User: Which surface of the target does this antibody Fv cover? The target is a predicted nucleotidyltransferase from Geotoga petraea.

Target sequence: MNKNIKNEIEKITNKIKDTENIKKIYLFGSYAYGNPNINSDIDLCIISDGNKRKIEIMNDIREKIGYSIDYPLDIIVYKPEEFIERANSKTSLENKISNNGVVIYEKRAS

Starting VH and VL: VH: QVQLQESGPGLVKPSQTLSLTCSFSGFSLSLSQSNFGWIRQPSGKGLEWLAHIEYRDYKRYNPSLKSRLTISKDTSKNQVSLKITSVTAADTAVYFCAHRPYRDFSSDYWGQGTLVTVSS VL: DIQMTQSTSSLSASVGDRVTITCRASQSIDDLLNWYQQKPGKAVKLLIYYTDKLASGVPSRFSGSGSGTDYTLTISSLQQEDFATYFCQQFDSSSLTFGQGTKLEIK

Predicted starting complex, target first:
Amino acid sequence: MNKNIKNEIEKITNKIKDTENIKKIYLFGSYAYGNPNINSDIDLCIISDGNKRKIEIMNDIREKIGYSIDYPLDIIVYKPEEFIERANSKTSLENKISNNGVVIYEKRAS
Amino acid sequence: QVQLQESGPGLVKPSQTLSLTCSFSGFSLSLSQSNFGWIRQPSGKGLEWLAHIEYRDYKRYNPSLKSRLTISKDTSKNQVSLKITSVTAADTAVYFCAHRPYRDFSSDYWGQGTLVTVSS
Amino acid sequence: DIQMTQSTSSLSASVGDRVTITCRASQSIDDLLNWYQQKPGKAVKLLIYYTDKLASGVPSRFSGSGSGTDYTLTISSLQQEDFATYFCQQFDSSSLTFGQGTKLEIK
Repeated sequence: MNKNIKNEIEKITNKIKDTENIKKIYLFGSYAYGNPNINSDIDLCIISDGNKRKIEIMNDIREKIGYSIDYPLDIIVYKPEEFIERANSKTSLENKISNNGVVIYEKRAS
Repeated sequence: QVQLQESGPGLVKPSQTLSLTCSFSGFSLSLSQSNFGWIRQPSGKGLEWLAHIEYRDYKRYNPSLKSRLTISKDTSKNQVSLKITSVTAADTAVYFCAHRPYRDFSSDYWGQGTLVTVSS
Repeated sequence: DIQMTQSTSSLSASVGDRVTITCRASQSIDDLLNWYQQKPGKAVKLLIYYTDKLASGVPSRFSGSGSGTDYTLTISSLQQEDFATYFCQQFDSSSLTFGQGTKLEIK
């Protein structure tokens, strides 16, 4: 993962980590376990236990990120229990994220 | 070379819907990852951002106008469009479309603008 | 919304002058500020991005500076083609806002 993409991911994480009851953020896709090219987007899997619908959480996260990030973003939001259940299927995207994704943020339990 | 051309009706009557189109050349919407926006400028006044459409069709709207605005893109026609409902004289302005390629904050591209007048 | 204020709406200057245009944000915007140039009948042009970085193809006589809430565009030696209106624009929030503009006119 090149330095520019690492810096962009850190900016994103710092803007959103304390919002929307985010518990964990995975980087997945070509920047995590593939061969990225100049057209590759940043793929984020966000685990949130907030009360809103997942699409509303995703939209609010994109609003918080704003225009300051110069990469296209693909964001998928899961509730914690939902992600765990879907990750049990060996062929699922969630399984691949859980096993091969890069944890870029995890909220500490108090 | 990226070029943008706004197209609009020129004259619109109050209460009608204003429809604007931005056509692109040197660039394909189905293959590119860019931010597209609409900005307007009433005569003798400053620039006002209206709406923006991003990768994966994520849309952003100026909060003061949000209920009246719809932005969309049509990759088959290589176009981005804006609709403004229930227009009044306050919507008379020059309308610009703009495009910023991802990974290149050092450049953005604006069209020359198209004048829309709202009058009876 | 973050309001951007350009306190000078019009400024007169001569070719060769050093010109400074200021812009103030209603809250800190962490250097997330662009400068644009507008001439009648022409496309709006990005001059400066991220407060102090020169956009592609922009002459080095243009420079930007500032931090927090206070930002400045400087033209070190004014040329005939620089007479235009200049706008600052913040991109710290998802609701983009522009300053009112400063029109630079021939003295």

Reply: The modelled site centers on the target's G66 to P72 loop, with the helix before it, the strand after it, a second loop around N39 and part of the N-terminal helix. All structures and binding shifts here are computational predictions rather than experimental observations.

Numbering is sequential along each chain. Binder residues carry VH or VL, and unprefixed residues are the target's. Each candidate is built on and compared with the reference, the best design so far.

User: What does VH R103M do in CDR-H3?

Reply: Predicted affinity decreases, so the start remains the reference. Methionine removes a positive charge, but neither design is placed reliably enough for contacts to explain the result.

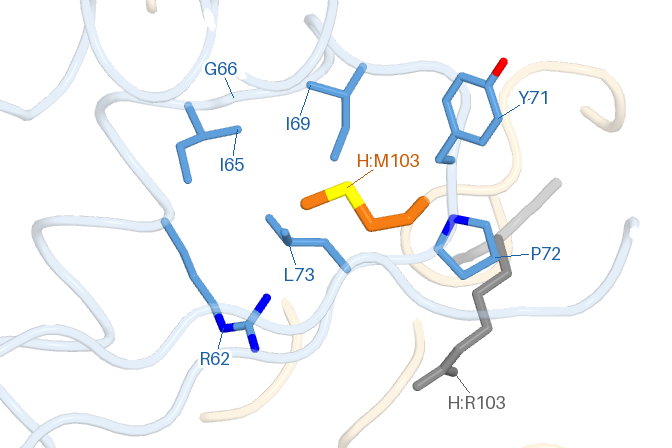
VH R103M near target I69, Y71 and P72, with the old binder laid onto the new pose (old side chain gray, new orange, target residues blue). Here and below, any dashes link polar atoms that lie close in one sampled model; the description keeps to bonds found in a majority of the models.

User: What about VH R56K with VH R103Q?

Reply: The calculation favors this pair, which becomes the reference. A defined pose emerges, with VH K56 in CDR-H2 forming a salt bridge to target D74. VH Q103 hydrogen-bonds to the I38 backbone, lies against Y71 and uses its own backbone to bond with D70. Both residues appear to suit their polar surroundings, though neither can be credited alone.

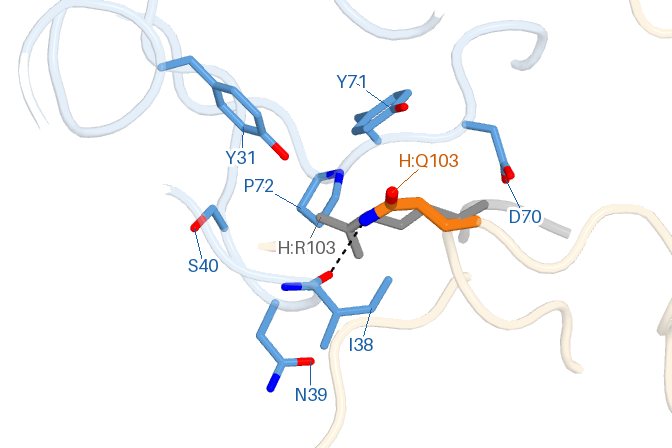
VH R103Q beside target I38, D70 and Y71.

User: And VH K56V with VH Y58V?

Reply: That is computed to be strongly unfavorable. In the reference, the lysine pairs with target D74, while the tyrosine rests on N59 and R62 and bonds to the N59 backbone. Short, nonpolar valines probably cannot replace these contacts, and the candidate has no dependable pose.

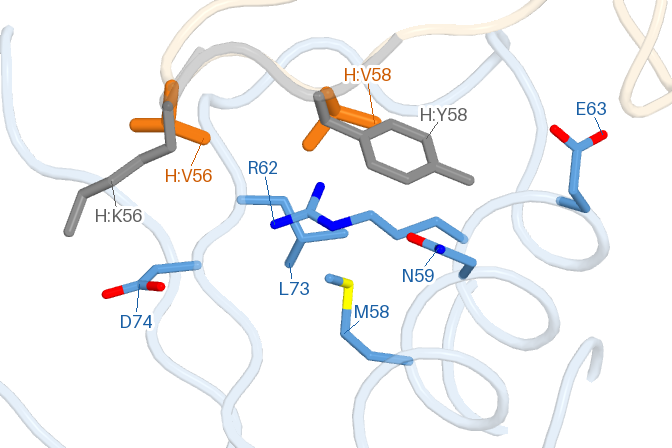
VH K56V and VH Y58V laid onto the reference pose, near target N59, R62 and D74.

User: How does VH R60L with VL S94Y fare?

Reply: Predicted affinity decreases sharply, and the binder's placement becomes uncertain. VH R60 bonds to the backbone of target R62 and G66, and VL S94 bonds to E63. Leucine's side chain cannot donate hydrogen bonds and tyrosine may crowd the serine's space, so either change could be responsible.

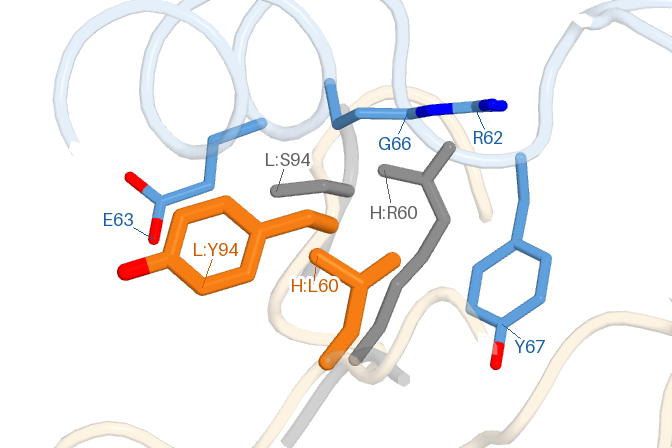
VH R60L and VL S94Y with target R62, E63 and G66.

User: What happens with VH Y55W?

Reply: It is heavily disfavored by the calculation. The tyrosine bonds to target D41 and fits against D41, P72 and L73, whereas tryptophan yields no trustworthy pose. The larger ring, which lacks the hydroxyl, may not fit here.

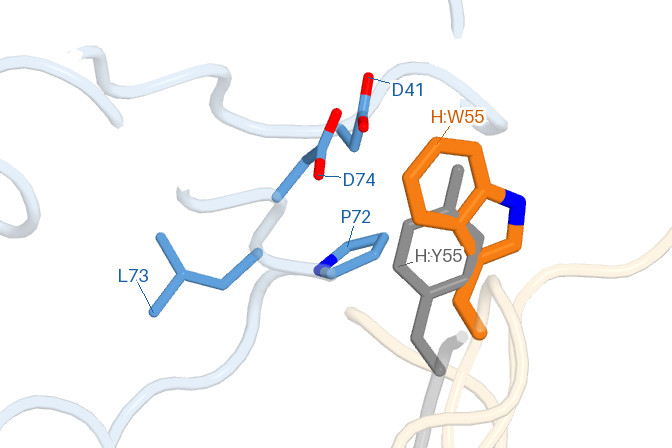
VH Y55W beside target D41, P72 and L73.

User: And VL F91H, in CDR-L3?

Reply: Predicted affinity is essentially unchanged, and the reference keeps phenylalanine. Its packing against target Y67 and S68 gives way to hydrogen bonds with their backbone, apparently an even trade.

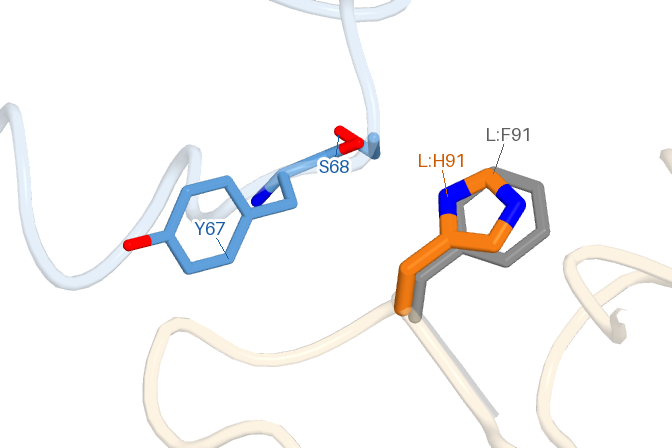
VL F91H with target Y67 and S68.

User: What does VH F105R do?

Reply: Predicted affinity increases, making this the reference. Phenylalanine simply leans on target D70. Arginine keeps that contact, adds a salt bridge to it and bonds to the backbone of Y67 and I69. A hydrogen-bond donor seems to suit this acidic loop, even though VH Y58 loses its hold on N59.

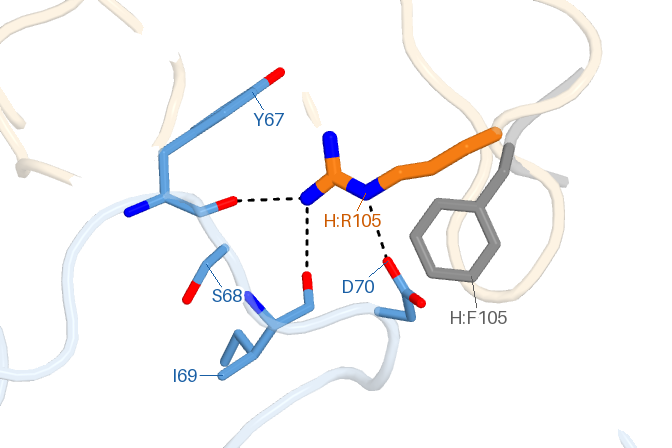
VH F105R near target Y67, I69 and D70.

User: How about VH N35S with VH R100G?

Reply: The pair is computed to be unfavorable, and the binder sits differently. VH R100 bonds to the target I69 backbone, while glycine makes no lasting contact. Neither residue at VH 35 steadily touches the target, so losing arginine is the more obvious explanation, although the two changes are not separated.

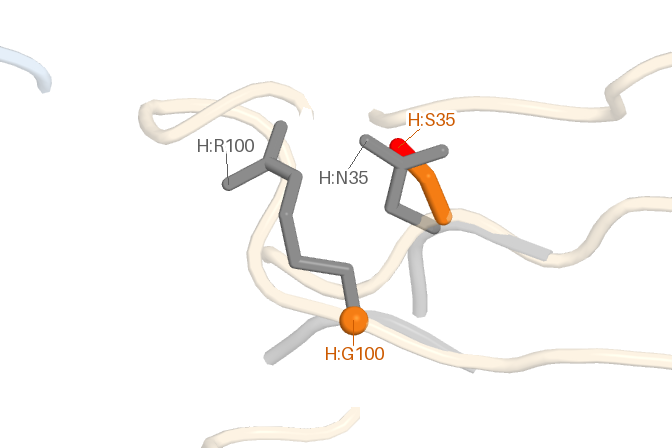
VH N35S and VH R100G, with the old binder laid onto the new pose and no target residue near enough to draw.

User: What about VH Y55I?

Reply: The calculation disfavors it. Isoleucine still touches target P72 but gives up tyrosine's contacts with D41 and L73, probably because it is shorter and has no hydroxyl. VH R60 also loses its bond to the R62 backbone.

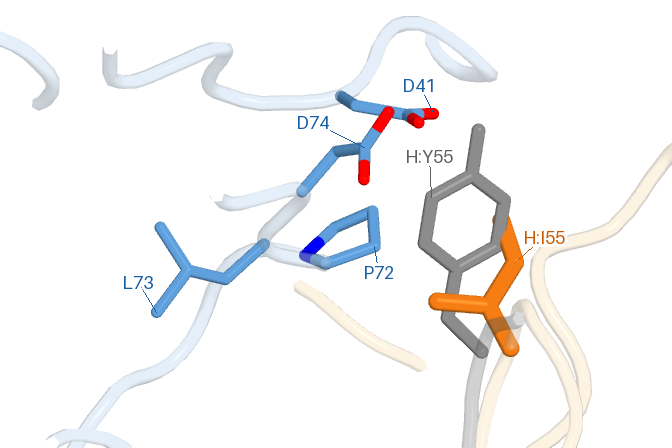
VH Y55I near target D41, P72 and L73.

User: And VH Y55S together with VH K56Y?

Reply: Predicted affinity stays about level, so the reference stands. Serine touches target P72 and bonds to the L73 backbone. The new tyrosine gives up lysine's salt bridge to D74 but takes over the D41 hydrogen bond and lies against D41, L73 and D74, so it may substitute for its lost neighbor. Elsewhere, VH Y58 regains N59, while VL D92 loses a salt bridge to K15 and VH R105 its bond to I69.

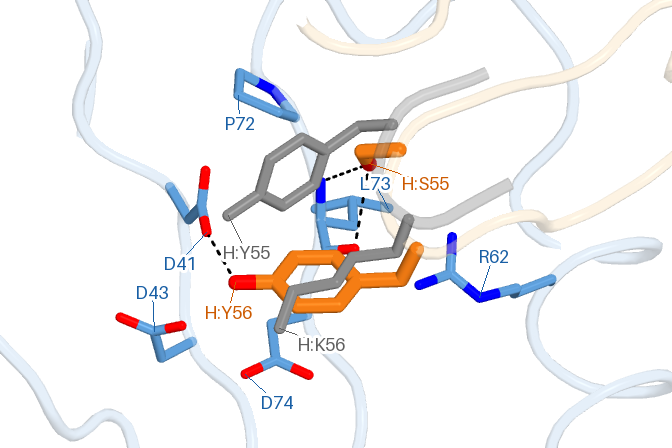
VH Y55S and VH K56Y with target D41, P72, L73 and D74.

User: What does VH Q33R do in CDR-H1?

Reply: It is computed to be roughly neutral and is not kept. Arginine preserves glutamine's contacts with target N39 and P72, adding a bond to the S40 backbone and a salt bridge to D41. Further salt bridges appear elsewhere, but VH Y55 loses packing and VH R60 a backbone bond. Those losses, or the cost of stripping water from charges, may cancel the gains.

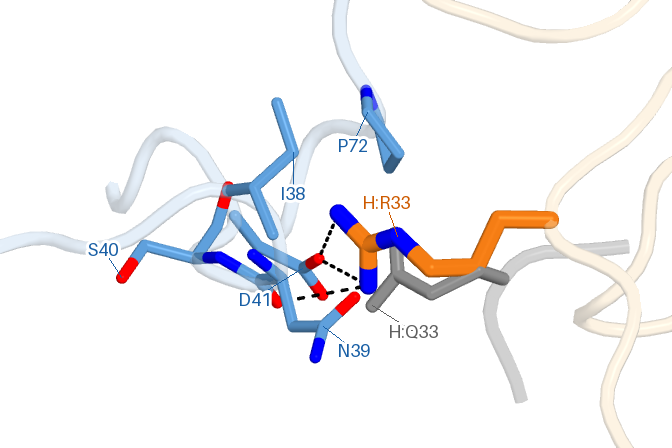
VH Q33R beside target N39, S40, D41 and P72.

User: How does VH H52W with VH R60Y fare?

Reply: This candidate is favored by the calculation and becomes the reference. Tryptophan covers target G66 as well as the Y67 that histidine touches. Tyrosine rests against E63, replacing arginine's bonds to the R62 and G66 backbone. Salt bridges also form from VH K56 to D41 and from VH R100 to D70, while VH Y55 loses some packing. Broader aromatic coverage may help, but the credit belongs to the pair.

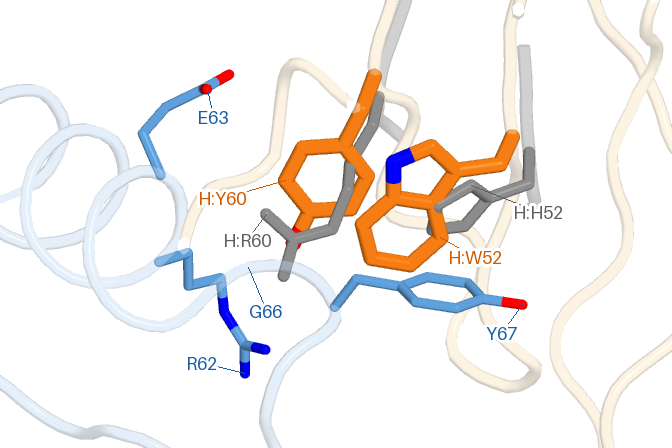
VH H52W and VH R60Y with target R62, E63, G66 and Y67.

User: What about VH Y58W with VL F91E?

Reply: There is a large decrease in predicted affinity. Both positions keep their partners, target M58 and R62 for VH 58, and Y67 and S68 for VL 91. However, VH R105 loses its bonds to the backbone from Y67 to I69. Glutamate might divert that arginine, or tryptophan might shift the fit.

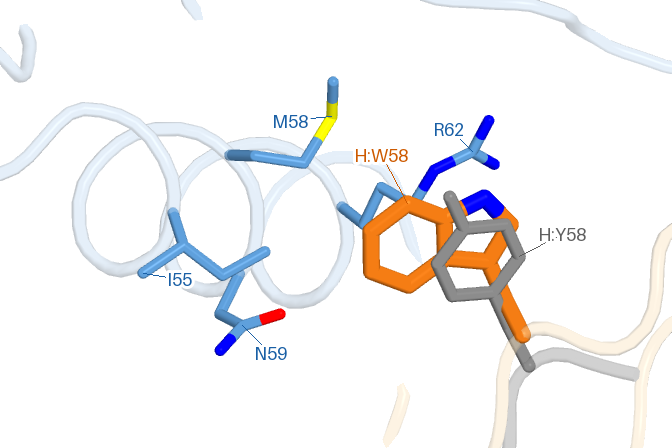
VH Y58W near target M58, N59 and R62.

User: And VH W52H with VH Q103Y?

Reply: Together they are computed to be unfavorable. Histidine keeps target Y67 but uncovers G66. Tyrosine spreads across I38, N39, Y71 and P72, exchanging glutamine's bond to the I38 backbone for bonds to N39 and S40. Meanwhile VH K56 loses its D41 salt bridge, VH R100 its Y67 bond and VH Y102 its I69 contact, which may outweigh the local gains.

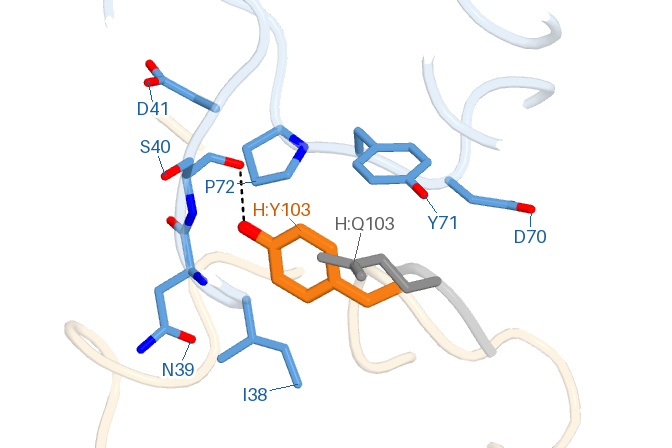
VH Q103Y beside target I38, N39, S40, Y71 and P72.

User: What happens with VH R105Y?

Reply: Predicted affinity increases greatly, and this becomes the reference. Tyrosine lies against target D70 and bonds to the S68 backbone, giving up arginine's salt bridge and other backbone bonds. VH N35 now engages Y67 and VH K56 reaches P72, although VH Q103 and VL Y50 lose hydrogen bonds. Tyrosine may combine phenylalanine's packing with arginine's ability to donate a bond, and with VH R100 already pairing with D70, a second charge may be unnecessary.

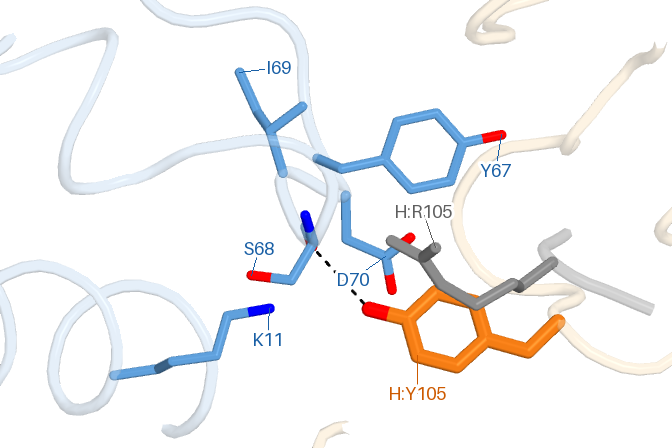
VH R105Y with target Y67, S68, I69 and D70.

User: How about VH P101G?

Reply: The calculation strongly disfavors it and finds no reliable pose. Proline only grazes target D70, so direct contact does not explain the loss. Its rigid ring probably holds CDR-H3 in a shape that flexible glycine cannot maintain.

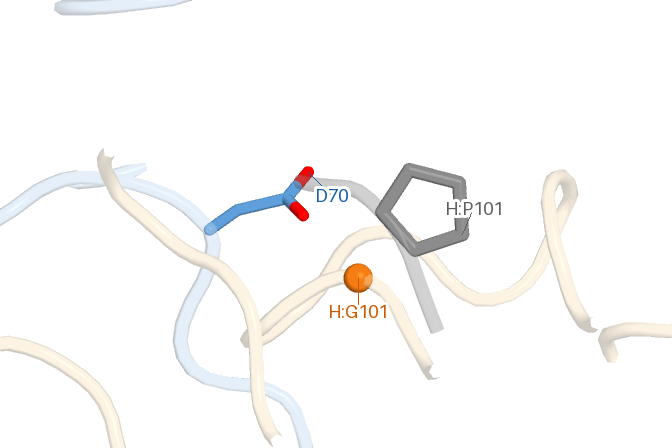
VH P101G laid onto the reference pose, near target D70.

User: And VH Y102W with VL S93G?

Reply: Predicted affinity decreases steeply, leaving the pose unresolved. VH Y102 nestles against target I69 through P72, and VL S93 pairs backbone to backbone with Y67. Tryptophan may be too bulky, and glycine may loosen CDR-L3, but their shares are unknown.

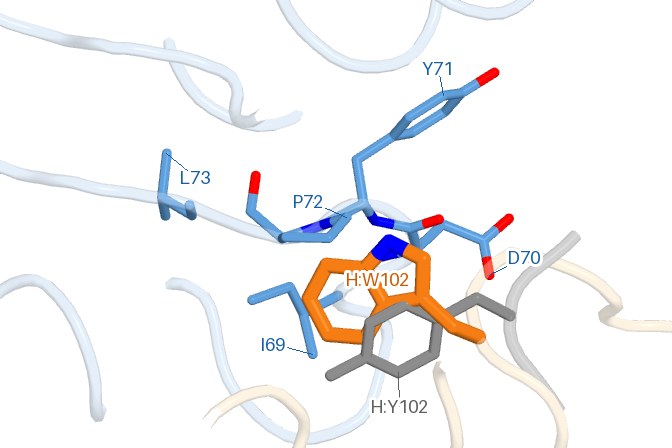
VH Y102W laid onto the reference pose, near target I69, D70, Y71 and P72.

User: Which design ranks best overall?

Reply: It is the one carrying VH H52W, VH R56K, VH R60Y, VH R103Q and VH F105Y, with VL unchanged. Its predicted affinity is far above the start's, and its interface is confidently modelled.

Its sequences are: VH: QVQLQESGPGLVKPSQTLSLTCSFSGFSLSLSQSNFGWIRQPSGKGLEWLAWIEYKDYKYYNPSLKSRLTISKDTSKNQVSLKITSVTAADTAVYFCAHRPYQDYSSDYWGQGTLVTVSS VL: DIQMTQSTSSLSASVGDRVTITCRASQSIDDLLNWYQQKPGKAVKLLIYYTDKLASGVPSRFSGSGSGTDYTLTISSLQQEDFATYFCQQFDSSSLTFGQGTKLEIK

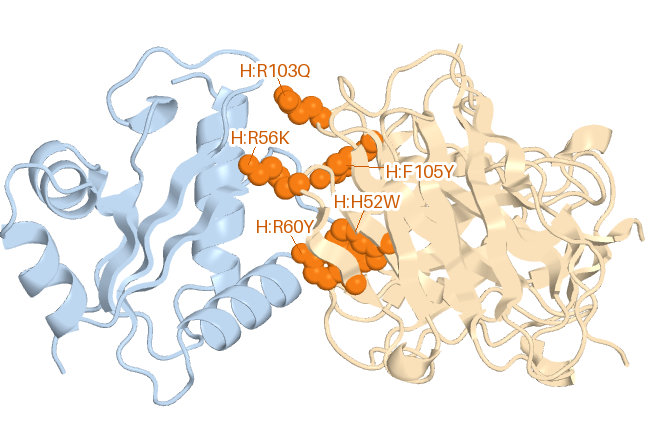
The whole final complex, with the target pale blue, the binder pale orange and side chains that differ from the start as orange spheres.

User: What does this target want from a binder?

Reply: The predictions favor aromatic packing and backbone hydrogen bonds along the target's G66 to P72 loop. VH W52, VH Y102, VH Y105 and VL F91 supply rings, while VH N35, VH R100, VH Q103, VH Y105 and VL S93 supply hydrogen bonds. They also favor positive side chains at the target's aspartates, with VH R100 facing D70 and VH K56 facing D41 and D74, and tyrosines at VH 58 and VH 60 against the helix.

They favor keeping VH P101, and keeping VH Y55 unless a neighboring tyrosine takes its role. Tryptophan or isoleucine at VH 55 and methionine at VH 103 are disfavored. On the weaker evidence of paired changes, so are tryptophan at VH 58 or VH 102, valines at VH 56 and VH 58, leucine at VH 60, glutamate at VL 91, tyrosine at VL 94, and glycine at VH 100 or VL 93.